Client: The target is a ClpX-type ZB domain-containing protein from a Candidatus Rokubacteria bacterium, possibly just one domain of it: MIAKERVAAFLATQRPRSFCDECLARALGIDPSTAYRAAVKTGRAGSSVREYGVCSDCGESRLITRAAH

The starting nanobody, numbered sequentially along its chain, is: EVQLVESGGGVVQPGRSLRLSCAASGFTISDYKMHWVRQAPGKGLEWIGNIYVLGSTDYNPSLKSLVTISRDDSTNTLYLQMNSLRAEDTAIYYCARGARGVNDGPGVEGIESWGKGTLVTVSS

Co-folded model of the target and the binder:
Amino acid sequence: MIAKERVAAFLATQRPRSFCDECLARALGIDPSTAYRAAVKTGRAGSSVREYGVCSDCGESRLITRAAH
Amino acid sequence: EVQLVESGGGVVQPGRSLRLSCAASGFTISDYKMHWVRQAPGKGLEWIGNIYVLGSTDYNPSLKSLVTISRDDSTNTLYLQMNSLRAEDTAIYYCARGARGVNDGPGVEGIESWGKGTLVTVSS
């Protein structure tokens, strides 16, 4: 499964939680730049929302991604 | 009311292992980044590590090989396993709940709720 599909599937299991790129990377075992690119792709595909907020994992104010629905 | 109650401290011989527990009430432990911190006599606070909401961990690099943080969500309990204890590990050990929405990184600056601590004395 490619990184975009892994991110989308993960976010779907975590509704309504949201995650920064670094915490997504850690959760999926991929490097942060790969997580960033994959998260951007899920947003462009309409399956996720990217916005500033509080990461559900680390608790820090970051750019975060969550499932759209 | 948020409460954190540590237990499992005591006097142990050098080289032994010890597991500390932290019973949490008033909140769901898996919804927060949770920390262990210690304070040796006459010293400042030393961050040991944290467990993230999703269950991954980060540790103080100087302690990483000696400690493991874990969590049992069904009992709402945080654990600290310490191995190969040394005299310098004598300290009061605290569990703590991280604040949300604060950019603190690894360390103690983002902690808003503390337990009362449990004393570990490593002595021959």

Consultant: The structures and binding changes here are computational predictions, not experimental observations.

Client: Characterise the binding outcome of the first trial, Asn103Leu in the binder.

Consultant: Greatly impaired binding is predicted. In CDR3, Asn103 rests against target Ser61 and hydrogen-bonds to its backbone. Leucine's side chain cannot make that bond, which may matter in this starting sequence, but the variant has no reliable pose to confirm it. The start remains the running best.

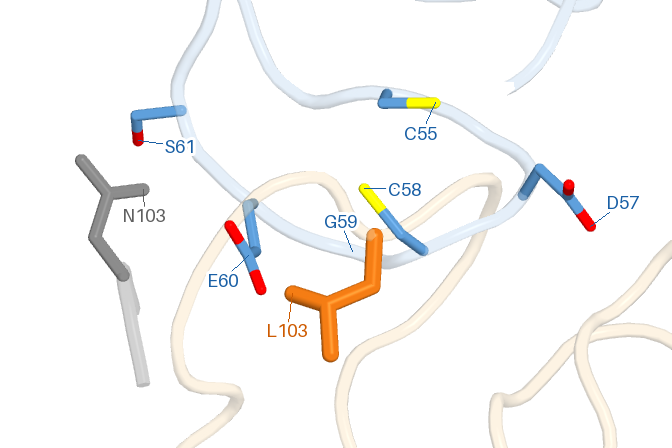
Asn103Leu overlaid on the earlier pose near target Glu60 and Ser61, with the old side chain gray, the new one orange and target residues blue. The close-ups each come from a single predicted structure, whose polar contacts are dashed; the text counts only contacts that most of the models share.

Client: Verdict on Leu54Phe?

Consultant: Strongly detrimental, by prediction. Leu54 in CDR2 nestles against target Phe10, Phe19 and Asp57, and its backbone bonds to that aspartate. Phenylalanine is also hydrophobic, yet the variant cannot be placed with confidence. Its larger, rigid ring may not fit the patch, and leucine stays.

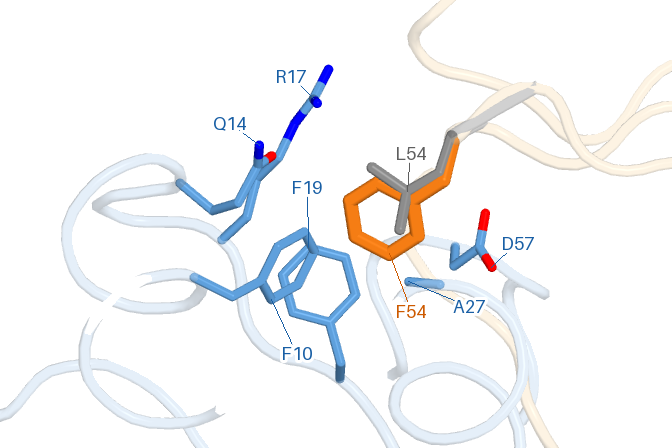
Leu54Phe overlaid on the earlier pose, beside target Phe10, Phe19 and Asp57.

Client: What is the expected binding outcome of Pro106Arg?

Consultant: Probably improved binding. Neither residue holds a steady target contact from this CDR3 position in this comparison, so contacts don't explain the gain. Removing proline may let the loop settle differently. Arg106 joins the running best.

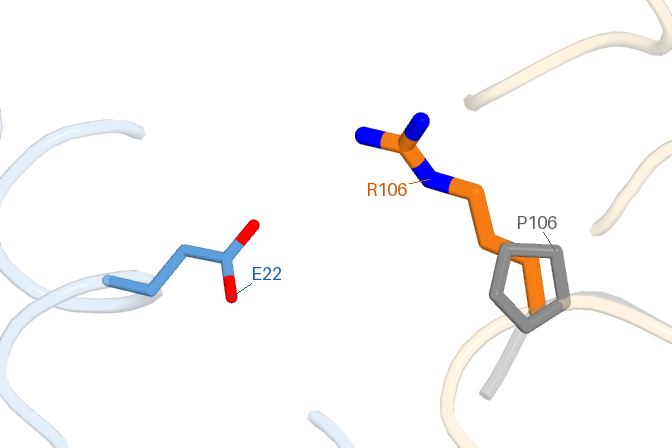
Pro106Arg, shown with target Glu22.

Client: Tell me whether the variant with Ser56Gln and Asn103Ala gains or loses affinity for the target.

Consultant: It gains predicted affinity. The longer Gln56 in CDR2 still leans on target Arg26 and now bonds to its backbone. Ala103 gives up asparagine's contacts with target Ser61 but bonds through its own backbone to target Arg62. Binder Tyr52 gains a hydrogen bond to target Arg26, and binder Val102 pairs backbones with target Ser61, although binder Asp104 sits near the like-charged target Glu60. Both replacements are carried forward, and neither can be credited alone.

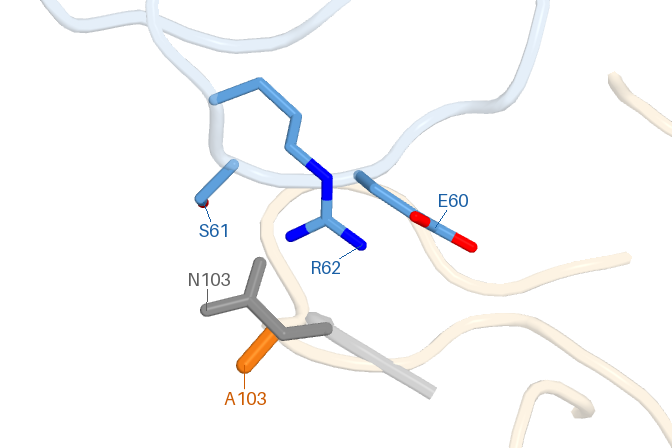
Asn103Ala beside target Glu60, Ser61 and Arg62.

Client: Characterise the binding outcome of Tyr52Thr with Leu54Trp.

Consultant: Predicted binding is severely impaired, so neither is kept. In CDR2, Tyr52 lies across target Arg26, Asp57 and Cys58, while Leu54 meets the target's phenylalanines. No dependable pose emerges for the variant. Threonine may cover too little surface, tryptophan may crowd the patch, or both.

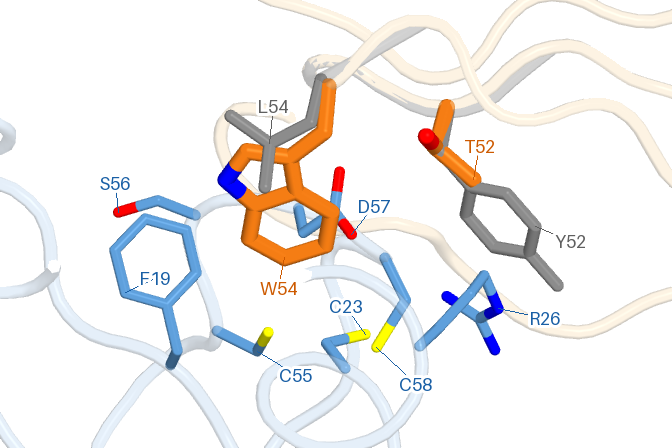
Tyr52Thr and Leu54Trp superimposed on the earlier pose, near target Phe19, Arg26, Asp57 and Cys58.

Client: Verdict on Tyr52Trp, Val53Thr, Gly101Tyr and Ala103Tyr together?

Consultant: Highly detrimental in the prediction, and all are dropped. In the running best, binder Tyr52 and Val53 gather around target Asp57, while the backbones of binder Gly101 and Ala103 bond along target Gly59, Ser61 and Arg62. Three larger aromatic side chains and a more polar residue at 53 could disturb this close fit, but the variant's placement is too uncertain to single out a cause.

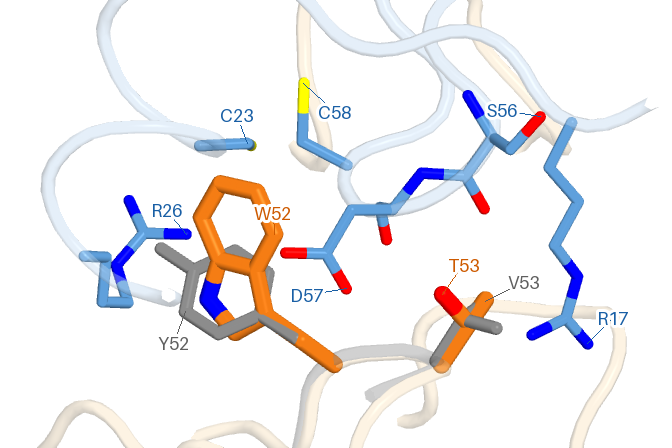
Tyr52Trp and Val53Thr overlaid on the earlier pose, near target Arg26, Ser56, Asp57 and Cys58.

Client: What is the expected binding outcome of Tyr52Arg with Ala103Asn?

Consultant: Probably much diminished binding. Binder Arg52 still touches target Asp57 and Cys58, but puts a positive charge beside target Arg26, where tyrosine offers a hydrogen bond. Binder Asn103 bonds to target Ser61 instead of Arg62. Binder Asp58 gains a salt bridge to target Arg26, but the binder loses Leu54's contact with target Phe10, Gln56's bond to target Arg26, and a salt bridge that Arg106 can make with target Glu22. Repulsion plausibly contributes, and the running best stands.

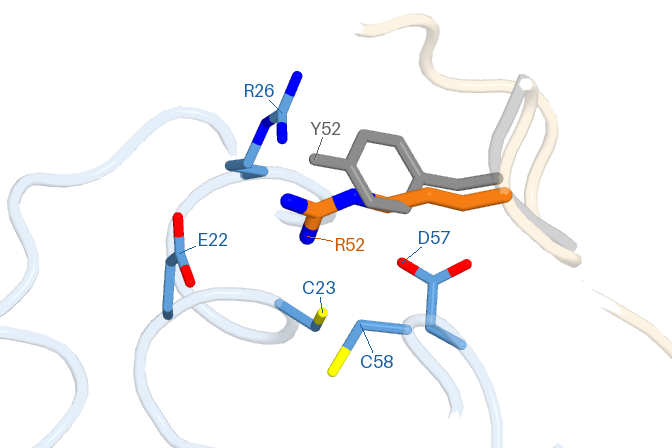
Tyr52Arg beside target Arg26, Asp57 and Cys58.

Client: Tell me whether the Val102Gly variant gains or loses affinity.

Consultant: It loses a great deal of predicted affinity. Binder Val102 pairs its backbone with target Ser61, whereas glycine only grazes that residue. The links from binder Ala103 to target Arg62 and binder Arg106 to target Glu22 also disappear. Branched valine may hold CDR3 in an extended shape that flexible glycine does not maintain. Valine stays.

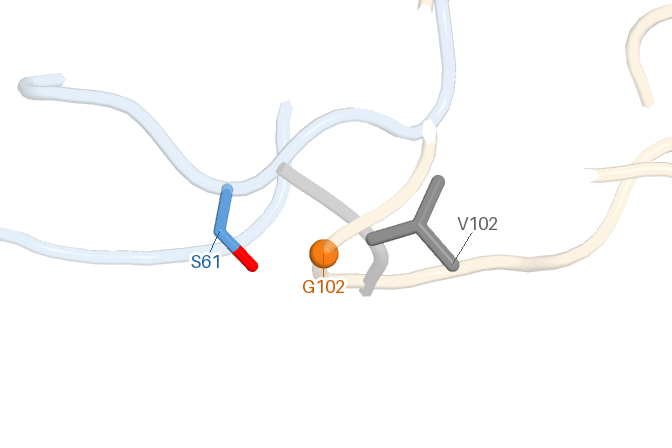
Val102Gly next to target Ser61.

Client: Characterise the binding outcome of Asp31Tyr with Gly101Lys.

Consultant: Sharply impaired binding is predicted, and neither is retained. Tyrosine removes the charge behind the salt bridge from CDR1 Asp31 to target Arg17. Lysine adds a long side chain where the backbone of binder Gly101 closely approaches target Gly59 and Ser61. Either could hurt, and there is no trustworthy pose to decide between them.

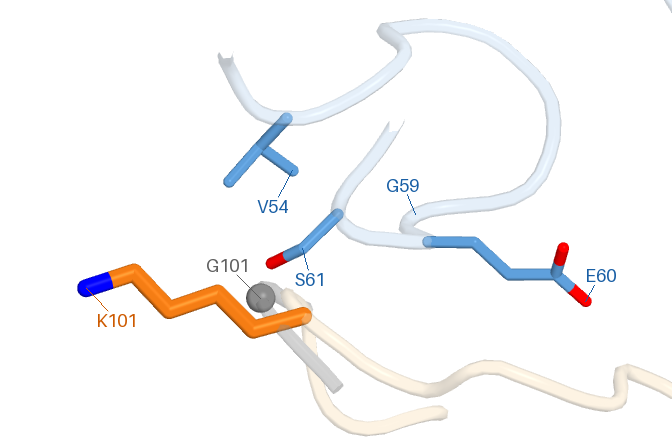
Gly101Lys with target Val54, Gly59, Glu60 and Ser61.

Client: Verdict on Asp104Tyr?

Consultant: Very detrimental to modelled binding. Binder Asp104 lies near target Glu60, so removing its negative charge might seem helpful, yet the variant finds no convincing position on the target. The contacts don't explain this. Aspartate may support the loop's shape, or tyrosine may be too bulky. Asp104 remains.

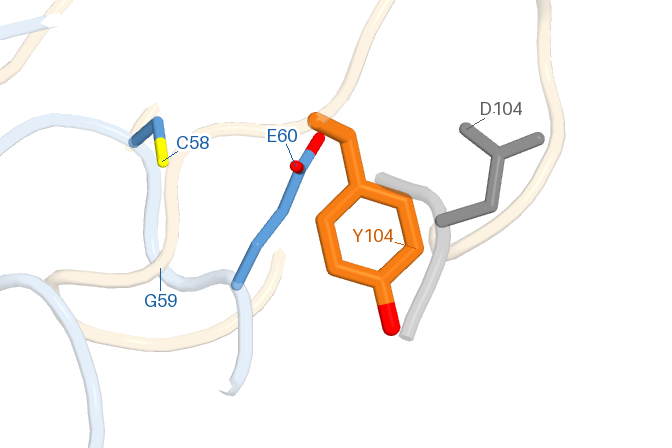
Asp104Tyr superimposed on the earlier pose, near target Cys58, Gly59 and Glu60.

Client: What is the expected binding outcome of Val53Asp with Arg100Asn?

Consultant: Probably far weaker binding, so both are discarded. Binder Val53 sits against target Ser56 and Asp57, bonding to the latter through its backbone, and binder Arg100 rests on target Val54. The variant's pose is uncertain, but a new aspartate could repel target Asp57, and the shorter asparagine could forfeit arginine's packing.

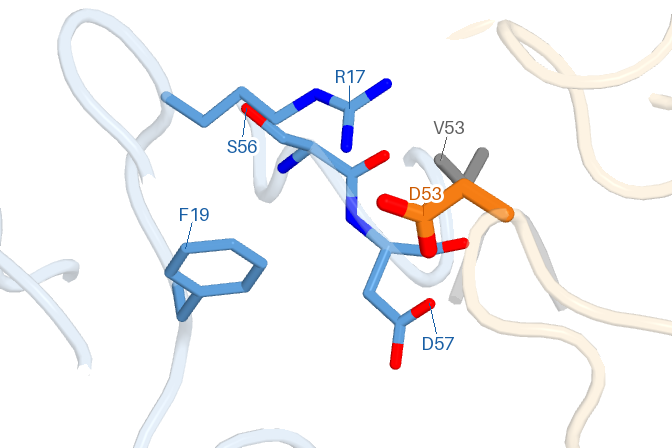
Val53Asp overlaid on the earlier pose, near target Arg17, Phe19, Ser56 and Asp57.

Client: Tell me whether combining Tyr52Arg, Val102His, Asp104Phe and Gly105Tyr gains or loses affinity.

Consultant: The combination loses heavily in computed affinity, and none of it is kept. The running best has binder Tyr52 bonded to target Arg26, and the backbones of binder Val102 and Gly105 bonded to target Ser61 and Glu60, respectively. With no credible arrangement for the variant, repulsion from target Arg26 and crowding in CDR3 are only possibilities.

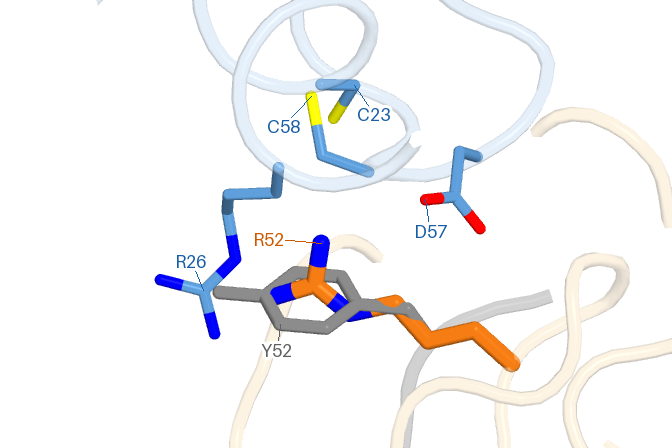
Tyr52Arg with target Cys23, Arg26, Asp57 and Cys58.

Client: Characterise the binding outcome of Ile29Phe, Gln56Ser, Ala103Leu and Glu112Asp.

Consultant: Improved binding is predicted, and all four enter the running best. Binder positions 29 in CDR1 and 112 in CDR3 have no persistent target contact before or after. Binder Ser56 still touches target Arg26, though the hydrogen bonds to it from binder positions 52 and 56 are lost. Binder Leu103 keeps alanine's backbone bond to target Arg62. These contacts don't account for the gain, and no replacement is isolated. Leucine at 103 fares badly in the first trial, so its effect appears to depend on the surrounding sequence.

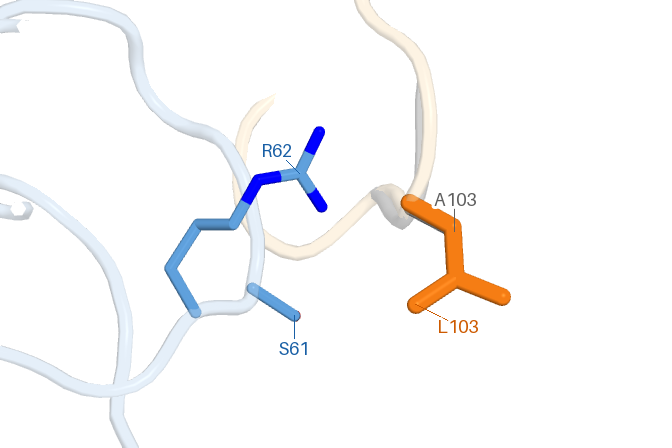
Ala103Leu beside target Ser61 and Arg62.

Client: Verdict on Gly101Phe with Val102Phe?

Consultant: Strongly detrimental, as modelled, and neither is adopted. Binder Phe101 keeps the backbone pairing with target Gly59 and reaches target Val54, but loses the bond to target Ser61. Binder Phe102 merely brushes target Gly59 through Ser61, its backbone pairing gone. Binder Arg100 leaves target Val54, while binder Ser30 gains a backbone bond to target Arg17. The new contacts seem a poor exchange for the hydrogen bonds along CDR3.

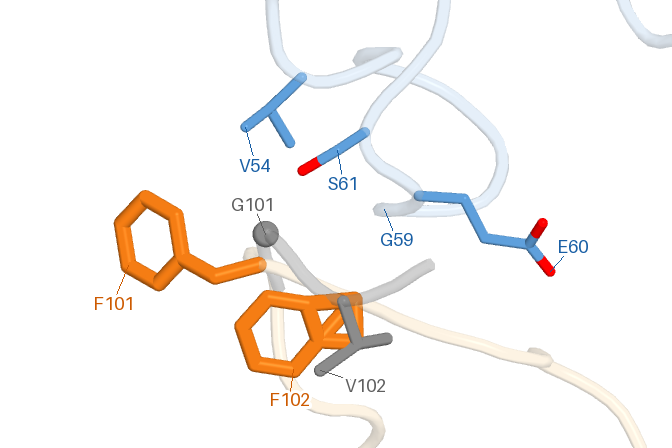
Gly101Phe and Val102Phe beside target Val54, Gly59, Glu60 and Ser61.

Client: What is the expected binding outcome of Val102His alone?

Consultant: Probably diminished binding. Histidine preserves the backbone pairing with target Ser61, so the contacts leave the loss unexplained. Taken with the glycine result, it suggests that compact, branched valine suits the loop's shape better. Val102 is retained.

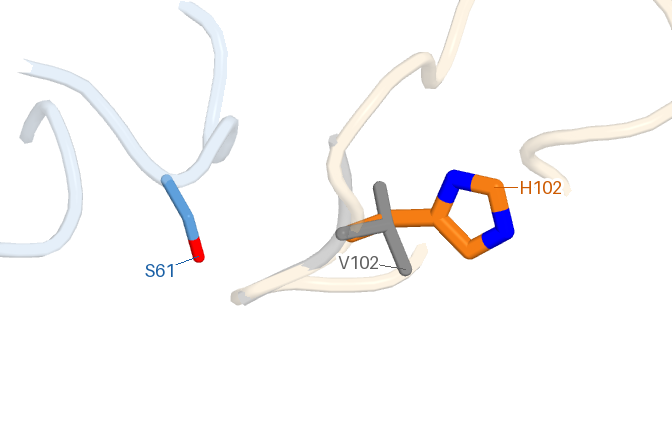
Val102His next to target Ser61.

Client: Tell me whether the variant with Tyr52Lys, Gly98His, Leu103Ile and Gly105Ser gains or loses affinity.

Consultant: It loses predicted affinity. Binder Lys52 lies against target Cys23, Asp57 and Cys58, but brings positive charge near target Arg26. Binder Ile103 loses the backbone bond to target Arg62 and only skims target Glu60 and Ser61. In return, binder His98 and Ser105 hydrogen-bond to target Glu60, and binder Asp104 is no longer close to it. Target Arg26 also gains a bond from the backbone of binder Thr57 and a salt bridge with binder Asp58. The costs at 52 and 103 may outweigh these additions, and the running best is unchanged.

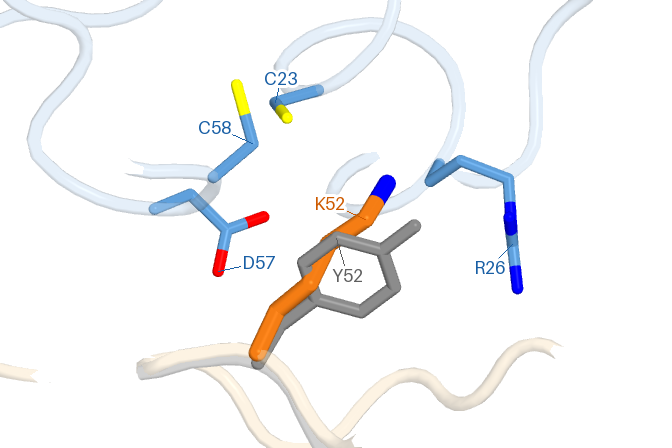
Tyr52Lys beside target Cys23, Arg26, Asp57 and Cys58.

Client: Which design is best overall?

Consultant: The one that differs from the start by Ile29Phe, Asn103Leu, Pro106Arg and Glu112Asp. It has far better predicted binding than the start and a confidently modelled interface.

Its sequence is: EVQLVESGGGVVQPGRSLRLSCAASGFTFSDYKMHWVRQAPGKGLEWIGNIYVLGSTDYNPSLKSLVTISRDDSTNTLYLQMNSLRAEDTAIYYCARGARGVLDGRGVEGIDSWGKGTLVTVSS

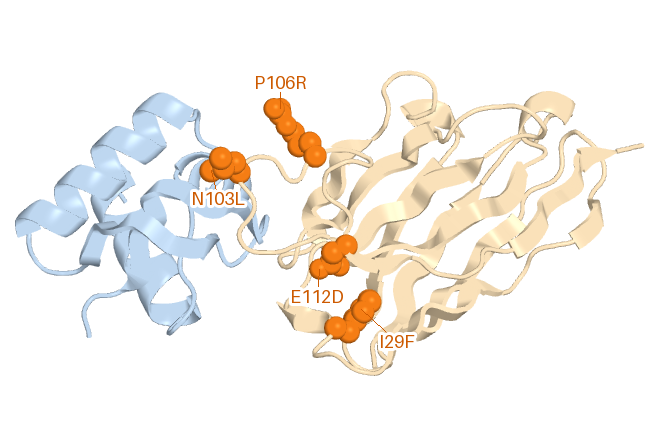
The whole final complex, with the target pale blue, the binder pale orange and side chains that differ from the start as orange spheres.

Client: What does this target want from a binder?

Consultant: The predictions favor a close fit rich in backbone hydrogen bonds. In CDR2, they favor uncharged, aromatic Tyr52 across target Arg26, Asp57 and Cys58, small nonpolar Val53 against target Ser56 and Asp57, and medium-sized hydrophobic Leu54 by target Phe19. Serine or glutamine at binder position 56 meets target Arg26, and binder Lys33 bonds to the backbone of target Cys58.

In CDR3, they favor Arg100 on target Val54, then a backbone running along target Gly59 to Arg62, with tiny Gly101, branched Val102, alanine or leucine at 103 depending on context, Asp104 and Gly105. Arginine is preferred to proline at binder position 106.

They argue against aromatic bulk at binder positions 54 and 104, and against giving up Val102. Positive charge at 52, negative charge at 53 and large side chains at 101 also look worth avoiding, though that evidence comes only from combined replacements.